# Mutational analysis of a minibinder against a DUF952 domain protein

The target is a DUF952 domain protein from Agaricomycetes.

Target sequence: MTDSNIPIPRFVYKIVPSQPPSPLPYSLPLSALDAQDGFIHLSDASQVAKTADLFFADCEKVWLLQLDTEVVKIEGGYFVWAENLPGCVHLYGKEKDTWDGARLGEATIRDIKECTRRLGTENWVDNMRKQAEQGWLVDQCRSKASASVSRQ

Starting binder sequence: MSREERIAMLEAERARLRGQIAPHQMEFKELAAEVTKVLDQIEENEEHIHDPAELARLEARRDELKAELDKVNAVIRELDRQLHKVMKELAAL

The predicted pose of the binder on its target:
Amino acid sequence: MTDSNIPIPRFVYKIVPSQPPSPLPYSLPLSALDAQDGFIHLSDASQVAKTADLFFADCEKVWLLQLDTEVVKIEGGYFVWAENLPGCVHLYGKEKDTWDGARLGEATIRDIKECTRRLGTENWVDNMRKQAEQGWLVDQCRSKASASVSRQ
Amino acid sequence: MSREERIAMLEAERARLRGQIAPHQMEFKELAAEVTKVLDQIEENEEHIHDPAELARLEARRDELKAELDKVNAVIRELDRQLHKVMKELAAL
């Protein structure tokens, strides 16, 4: 929340390649990449589809986990914009090497969206543009000219 | 103590810790849902309603809920740390 220039948006997104458990547990395990790097890799609405194309190009399904950053911060996590990577957000825990204070789970995930595509017909950027137009992906710059397009 | 006895001891401790954690996780979830509603109302007030007295009441309620969540979360963190240790020991056996 204390970003000197651009605040962290209310909602940020995690991409997972397997259907999350239902009901969600209190805490999901970290991905191998997140555990190795020591922070959780997240995207804002503008970046999530590009990240999906970079790292999940071979998947016909992914799930987007919509995180409420205000709840995560109460739990003890803090967010940093990744330097020189627009729309990329890193989530750190506060309380030592483990992720006790920065959890993805039932309390912090507001909603989950399954995104399905057929390989060879569309990439994730095109697929997830529909989600943004439908309002599920909440853009930090929601009041831009894109709002004027939705006028009657 | 035998391996079998150590496994049984660790499994009992895992079950005990899970029983201690669960009610605190439920309480955190319920409080988090309340804070989410307050945050949605703050956004509605800032976007459409613009009532300063209502905003002040909502912000006070948010701060109260955050303080309660901090207390519950501290308990969960300590118990979860203990549970993680037990599960790591079980995985090594």
């Amino acid at each position: 929340m204390t970003d000197s220039n651009i605040p962290i948006p209310r909602f940020v997104y995690k991409i997972v390649p397997s259907q999350p458990p239902s009901p969600l547990p209190y805490s999901l395990p970290l991905s191998a990449l997140d555990a190795q790097d020591g922070f959780i890799h997240l995207s804002d609405a503008s970046q999530v589809a590009k990240t999906a194309d970079l790292f999940f190009a071979d998947c016909e399904k992914v799930w987007l986990l919509q995180l409420d950053t205000e709840v995560v911060k109460i739990e003890g996590g803090y967010f940093v914009w990744a330097e020189n990577l627009p729309g990329c957000v890193h989530l750190y825990g506060k309380e030592k090497d483990t992720w006790d204070g920065a959890r993805l789970g039932e309390a912090t995930i507001r909603d989950i969206k399954e995104c399905t595509r057929r390989l060879g017909t569309e990439n994730w950027v095109d697929n997830m543009r529909k989600q943004a137009e439908q309002g599920w992906l909440v853009d930090q710059c929601r009041s831009k000219a894109s709002a004027s397009v939705s006028r009657q | 103590m035998s391996r079998e006895e150590r496994i049984a001891m660790l499994e009992a401790e895992r079950a005990r810790l899970r029983g201690q954690i669960a009610p605190h996780q439920m309480e955190f979830k319920e409080l988090a849902a309340e804070v989410t509603k307050v945050l949605d109302q703050i956004e509605e007030n800032e976007e459409h309603i613009h009532d300063p007295a209502e905003l002040a009441r909502l912000e006070a309620r948010r701060d109260e809920l955050k303080a309660e969540l901090d207390k519950v979360n501290a308990v969960i963190r300590e118990l979860d740390r203990q549970l993680h240790k037990v599960m790591k020991e079980l995985a090594a056996l």

All structures and effects on binding described here are computational predictions, not measurements.

1. The first variant introduces Lys29→Asp, Glu43→Trp and Arg81→Lys into the starting binder, the initial parent. Lys29 and Glu43 form salt bridges with target Glu106 and Arg10, respectively, while Arg81 has no consistent partner. Carrying these mutations, the binder forms a predicted interaction that is far weaker than the parent's, and they are discarded. No reliable binding mode emerges. Disruption of both salt bridges is a plausible cause, although the individual effects cannot be separated.

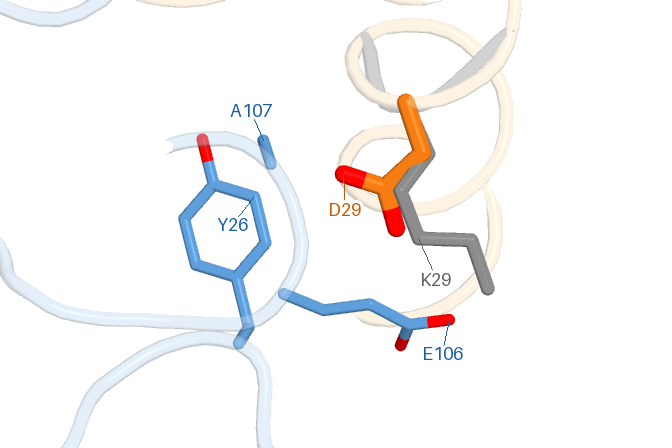
Lys29→Asp overlaid on the parent's pose near target Tyr26, Glu106 and Ala107, with the old side chain gray, the new one orange and target residues blue. Only one of the repeated predictions is pictured each time, with dashes for its possible hydrogen bonds; some don't hold up in repeat predictions, and the text doesn't count them.

2. Thr36→Val alters a residue of the binder's first helix that grazes target Arg10, Asp68, Val71 and Arg110. The modelled complex is likely looser than with the parent, which is retained. The variant cannot be placed with confidence. Since valine resembles threonine in size, the hydroxyl probably matters among these largely charged neighbours.

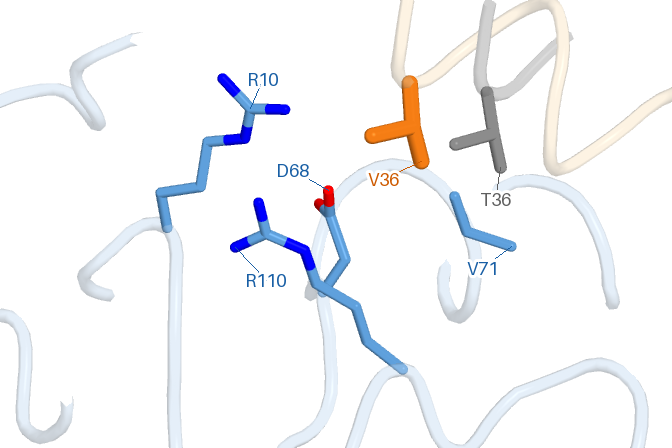
Thr36→Val beside target Arg10, Asp68, Val71 and Arg110.

3. Asp70→Glu lengthens a side chain on the binder's second helix that only just reaches target Ile74. For binding, the mutation is predicted to be beneficial, and this variant becomes the parent. Glutamate makes the same marginal contact, so the contacts do not explain the gain.

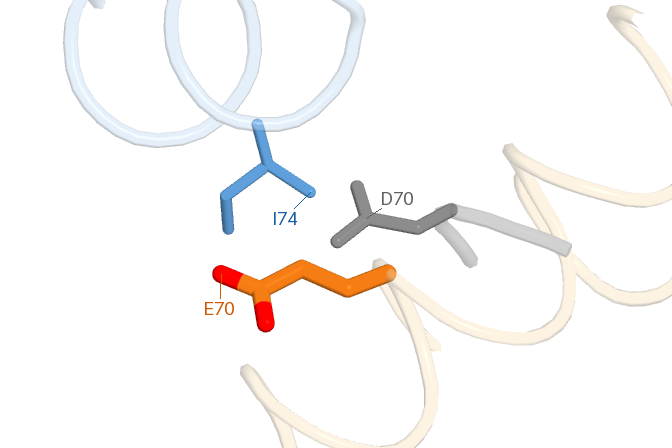
Asp70→Glu beside target Ile74.

4. Val35→Phe enlarges a first-helix residue that lightly brushes target Val71. Carrying it, the binder forms a predicted interaction far stronger than the parent's, and the mutation is kept. The ring lies against Glu70, Val71 and Ile74 on a target helix. The added burial appears to outweigh two losses: a salt bridge from binder Lys66 to target Glu70, and a hydrogen bond from binder Asn73 to the backbone of target Glu75.

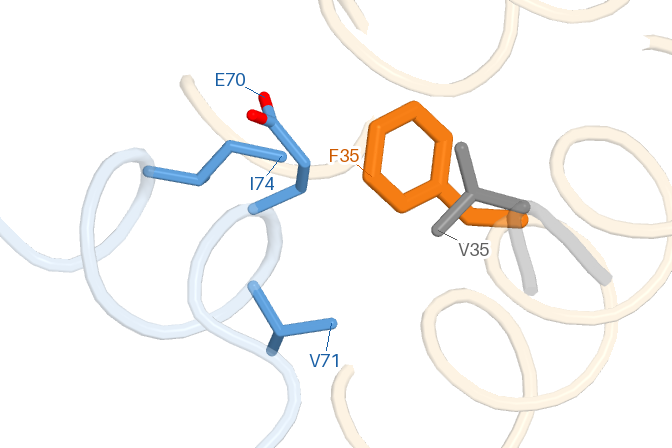
Val35→Phe with target Glu70, Val71 and Ile74.

5. Ala12→Glu adds a charge at a first-helix position with no persistent target contact. The modelled complex is likely no different from the parent's, so alanine stays. Glutamate also finds no partner, presumably because it lies outside the interface.

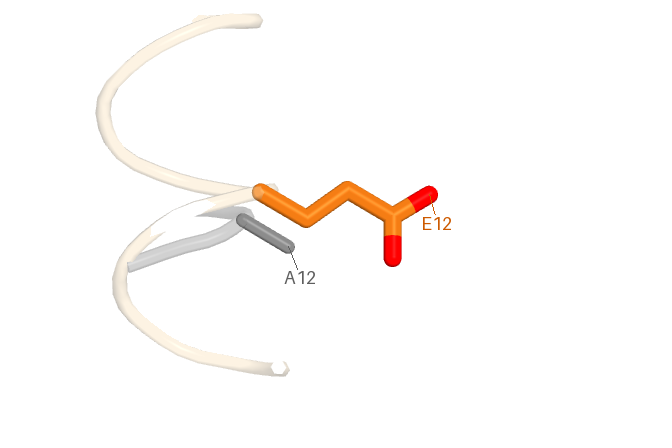
Ala12→Glu, with no target residue close enough to draw.

6. The next variant combines Leu39→Pro, Glu43→Leu and Leu69→Glu. In the parent, Leu39 rests against target Arg10 and Glu70, Glu43 pairs with that arginine, and Leu69 covers target Ile74. The combination is predicted to be highly detrimental to binding and is rejected. No dependable pose is found. Proline may distort the first helix, while the other mutations remove a charge partner and put an acid against a hydrophobic side chain.

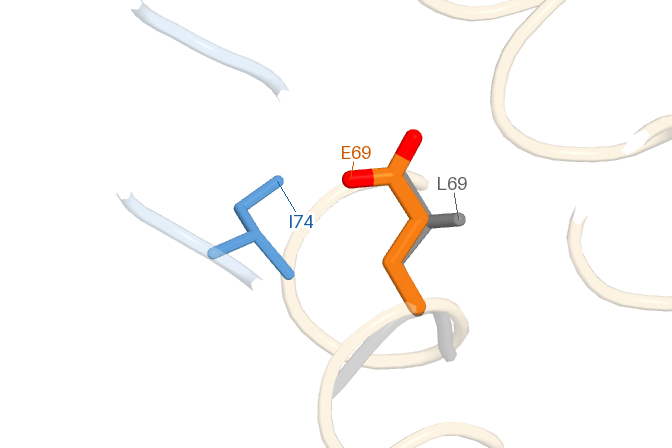
Leu69→Glu overlaid on the parent's pose beside target Ile74.

7. Asp40→Asn, Glu43→Asp and Glu70→Tyr alter three binder acids. Asp40 bridges to target Arg10 and Arg110, Glu43 bridges to target Arg10, and Glu70 skims target Ile74. Carrying these mutations, the binder is expected to interact more weakly than the parent, which stands. Asn40 makes only a hydrogen bond to target Arg10, Asp43 scarcely reaches target Ala145, and Tyr70 settles against target Ile74. Binder Thr36 also loses its backbone hydrogen bond to target Arg10. The lost salt bridges probably cost more than the new packing returns.

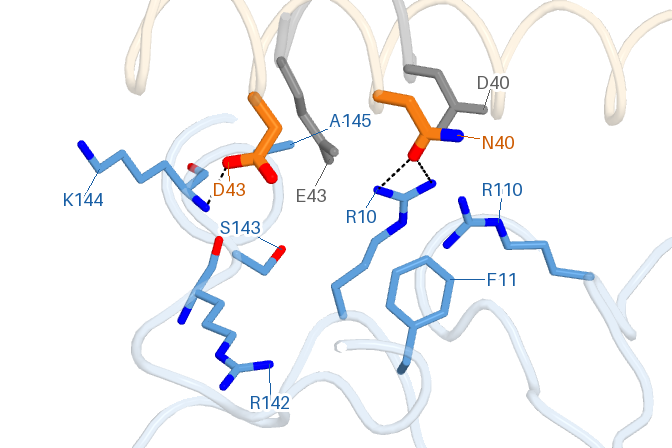
Asp40→Asn and Glu43→Asp with target residues including Arg10, Arg110 and Ala145.

8. Leu69→Val, Glu70→Lys and Asn73→Thr all fall on the binder's second helix. Leu69 packs against target Ile74, which Glu70 touches lightly, and Asn73 lies on target Glu75. The modelled complex is likely much looser than with the parent, and the variant is dropped. Its placement is uncertain. Shorter, β-branched residues may cover the target helix poorly and destabilize their own, though the charge reversal could also contribute.

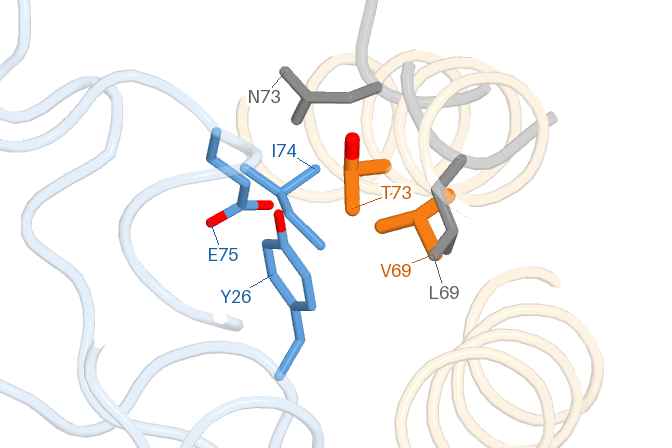
Asn73→Thr and Leu69→Val with target Tyr26, Ile74 and Glu75.

9. Ala32→Leu adds bulk where the binder's first helix meets target Val71. The mutation is predicted to be strongly detrimental to binding and is not kept. Leucine contacts target Val71 and Ala107, but the binder shifts: its Phe28 and Phe35 leave target Val71, and its Thr36 loses the backbone hydrogen bond to target Arg10. The site seems to have room only for a small side chain, so that a larger one gains contact at its neighbours' expense.

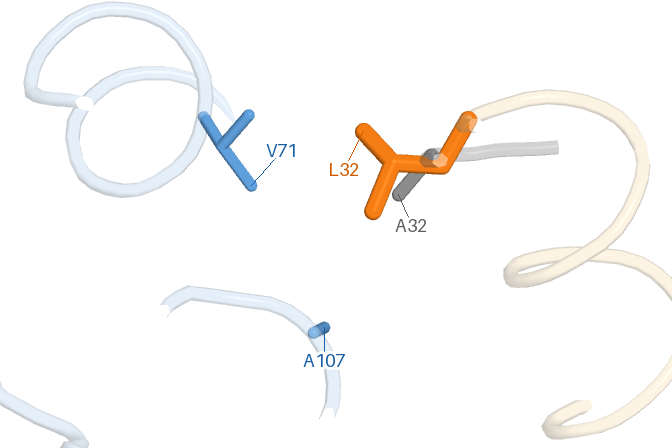
Ala32→Leu with target Val71 and Ala107.

10. Glu43→Asp, Leu69→Tyr and Asp80→Tyr are introduced together. Binder Glu43 and Asp80 form salt bridges with target Arg10 and Arg103, respectively, and binder Leu69 contacts target Ile74. Carrying this set, the binder forms a far weaker predicted interaction, leaving the parent in place. No trustworthy arrangement is obtained. Shortening one acid and removing another may break both bridges, and Tyr69 may crowd the target helix.

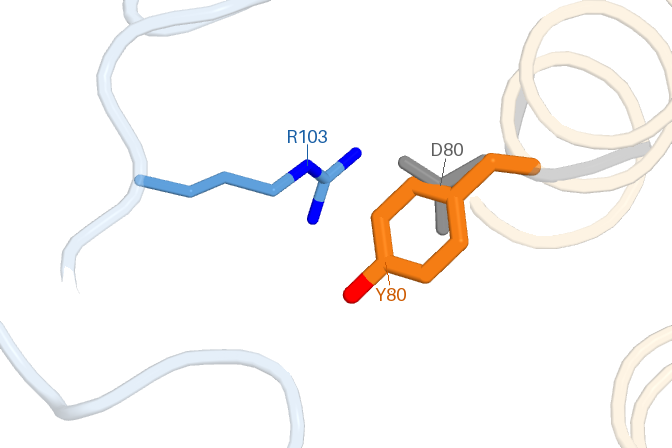
Asp80→Tyr overlaid on the parent's pose beside target Arg103.

11. Met9→Leu replaces a residue early in the first helix that does not steadily engage the target. The computed complex is likely about as tight as the parent's, and methionine is retained. Leucine makes no lasting contact either, consistent with a conservative exchange away from the interface.

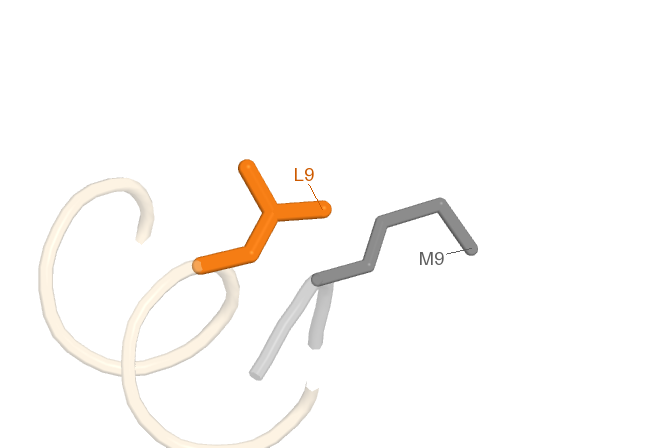
Met9→Leu, with no target residue within drawing distance.

12. Lys66→Arg exchanges a basic residue of the second helix that leans on target Ile74. For binding, the mutation is predicted to be neutral, and it is not adopted. Arginine preserves the contact, and binder Phe28 gains one with target Tyr26 without evident benefit. Either long side chain can apparently supply the packing here.

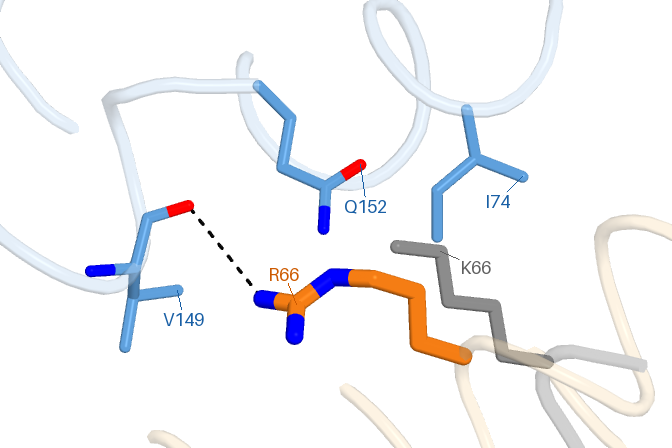
Lys66→Arg with target Ile74, Val149 and Gln152.

13. Gln25→Arg, Asp80→Glu and Met87→Glu span both binder helices. Gln25 lies against target Tyr26, Asp80 pairs with target Arg103, and Met87 has no regular contact. Carrying these mutations, the binder forms a stronger predicted interaction and becomes the new parent. Arg25 and Glu80 maintain their predecessors' contacts. Binder Thr36 gains packing against target Arg110, and binder Arg77 gains a hydrogen bond to the backbone of target Glu75, although Arg25 and Arg77 now approach the like-charged target Arg103. A subtly improved fit may be responsible, but no single mutation can be credited.

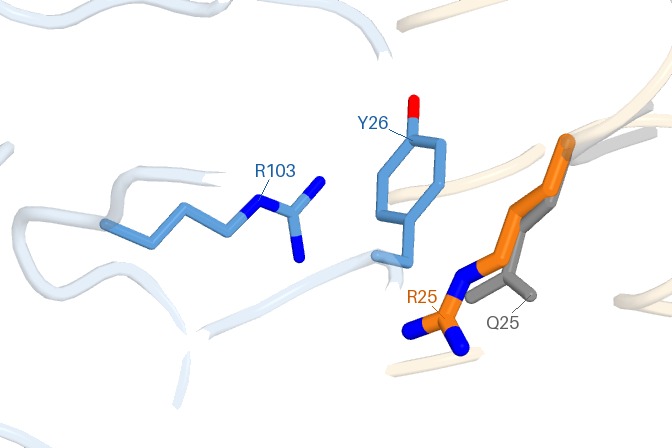
Gln25→Arg with target Tyr26 and Arg103.

14. Phe28→Val removes a first-helix ring that sits against target Val71, Ile74, Glu75 and Ala107. The modelled complex is likely looser than with the parent, so phenylalanine remains. Valine only grazes target Glu75, Arg103 and Ala107, the pose moves, and binder Glu80 loses its salt bridge to target Arg103. Valine is probably too small to span this patch.

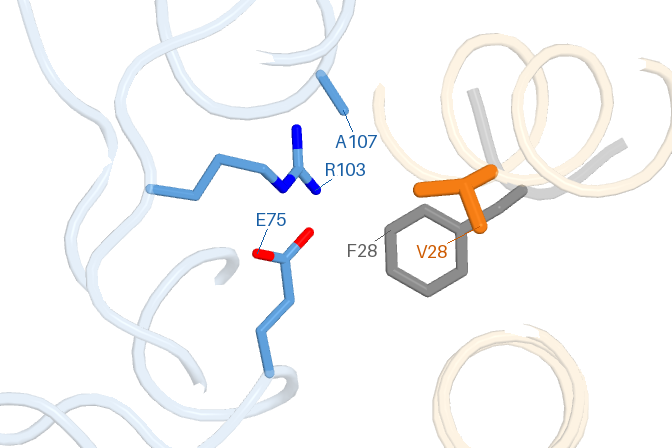
Phe28→Val with target Glu75, Arg103 and Ala107, the parent overlaid on the variant's pose.

15. This variant combines Thr36→Asp, Asp40→Glu and Lys66→Phe. In the parent, Thr36 hydrogen-bonds to target Asp68, has a backbone hydrogen bond to target Arg10 and packs against target Arg110. Binder Asp40 bridges both arginines, and binder Lys66 contacts target Ile74. The set is predicted to be severely detrimental to binding and is discarded. The binder has no well-defined position. Repulsion between its Asp36 and target Asp68 is one possible cause, and a poor fit of Glu40 or Phe66 is another.

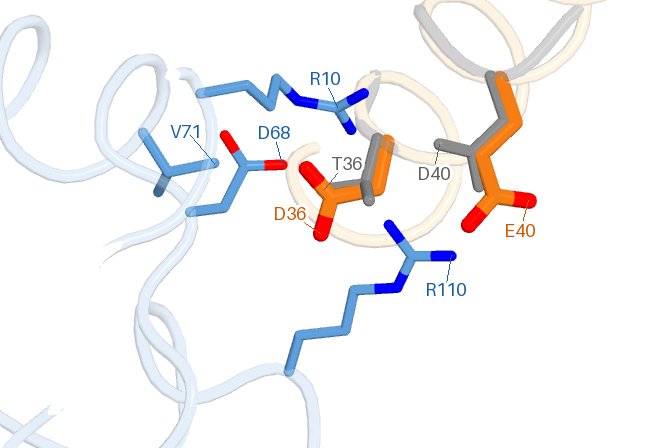
Thr36→Asp and Asp40→Glu overlaid on the parent's pose with target Arg10, Asp68, Val71 and Arg110.

16. Phe28→Tyr adds a hydroxyl to the binder ring that contacts target Val71, Ile74, Glu75 and Ala107. Carrying it, the binder forms a weaker predicted interaction than the parent, and the mutation is rejected. Tyrosine hydrogen-bonds to target Glu75 and still packs there and on Ala107, but no longer on Val71 or Ile74. Binder Arg81 and His84 also lose contact with target Trp99. Accommodating the hydroxyl seems to sacrifice more valuable hydrophobic packing.

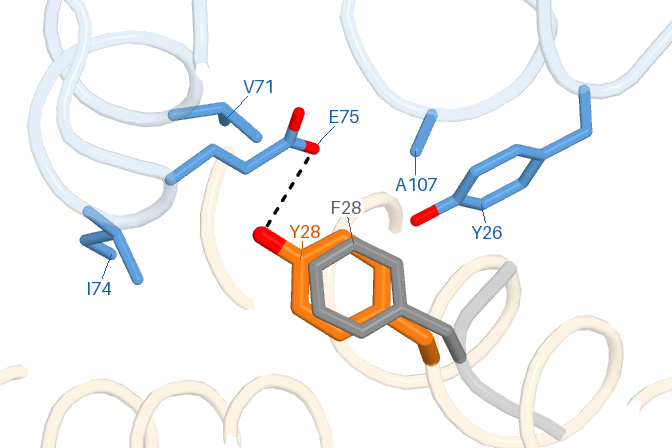
Phe28→Tyr with target Tyr26, Val71, Ile74, Glu75 and Ala107.

The best design is variant 13, which carries Gln25→Arg, Val35→Phe, Asp70→Glu, Asp80→Glu and Met87→Glu. Its interface is modelled with confidence, and its predicted binding is far better than that of the starting binder.

Final binder sequence: MSREERIAMLEAERARLRGQIAPHRMEFKELAAEFTKVLDQIEENEEHIHDPAELARLEARRDELKAELEKVNAVIRELERQLHKVEKELAAL

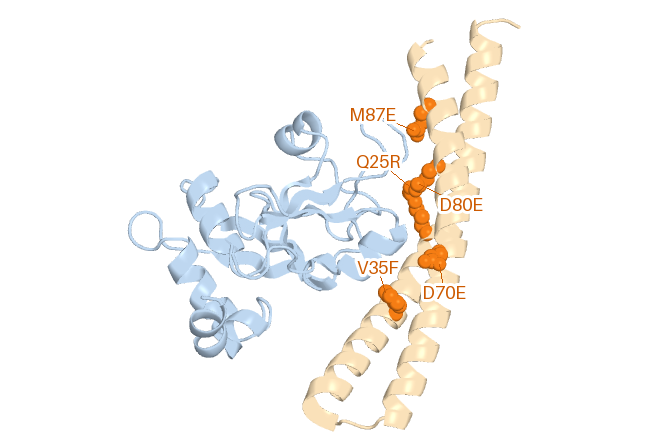
The final complex, with the target pale blue, the binder pale orange and side chains that differ from the start as orange spheres.

The predictions favor hydrophobic coverage of the target helix around Val71 and Ile74. Single mutations give the clearest evidence, supporting phenylalanine at binder positions 28 and 35, a small alanine at 32 and threonine at 36. Binder Leu39 and Leu69 extend this packing, and either lysine or arginine serves at 66.

Around this core, the favored binder complements the target's charges: Asp40 meets target Arg10 and Arg110, Glu43 meets target Arg10, an acid at 80 meets target Arg103, and Lys29 meets target Glu106. These preferences, like those for the two leucines, are less certain because the positions change only in combination. Glutamate is also preferred to aspartate at binder position 70, for no evident structural reason.

The predictions argue against bulk at 32, valine or tyrosine at 28 and loss of the hydroxyl at 36. More tentatively, they disfavor proline within the first helix and shortening or neutralizing the acids that face the target's arginines.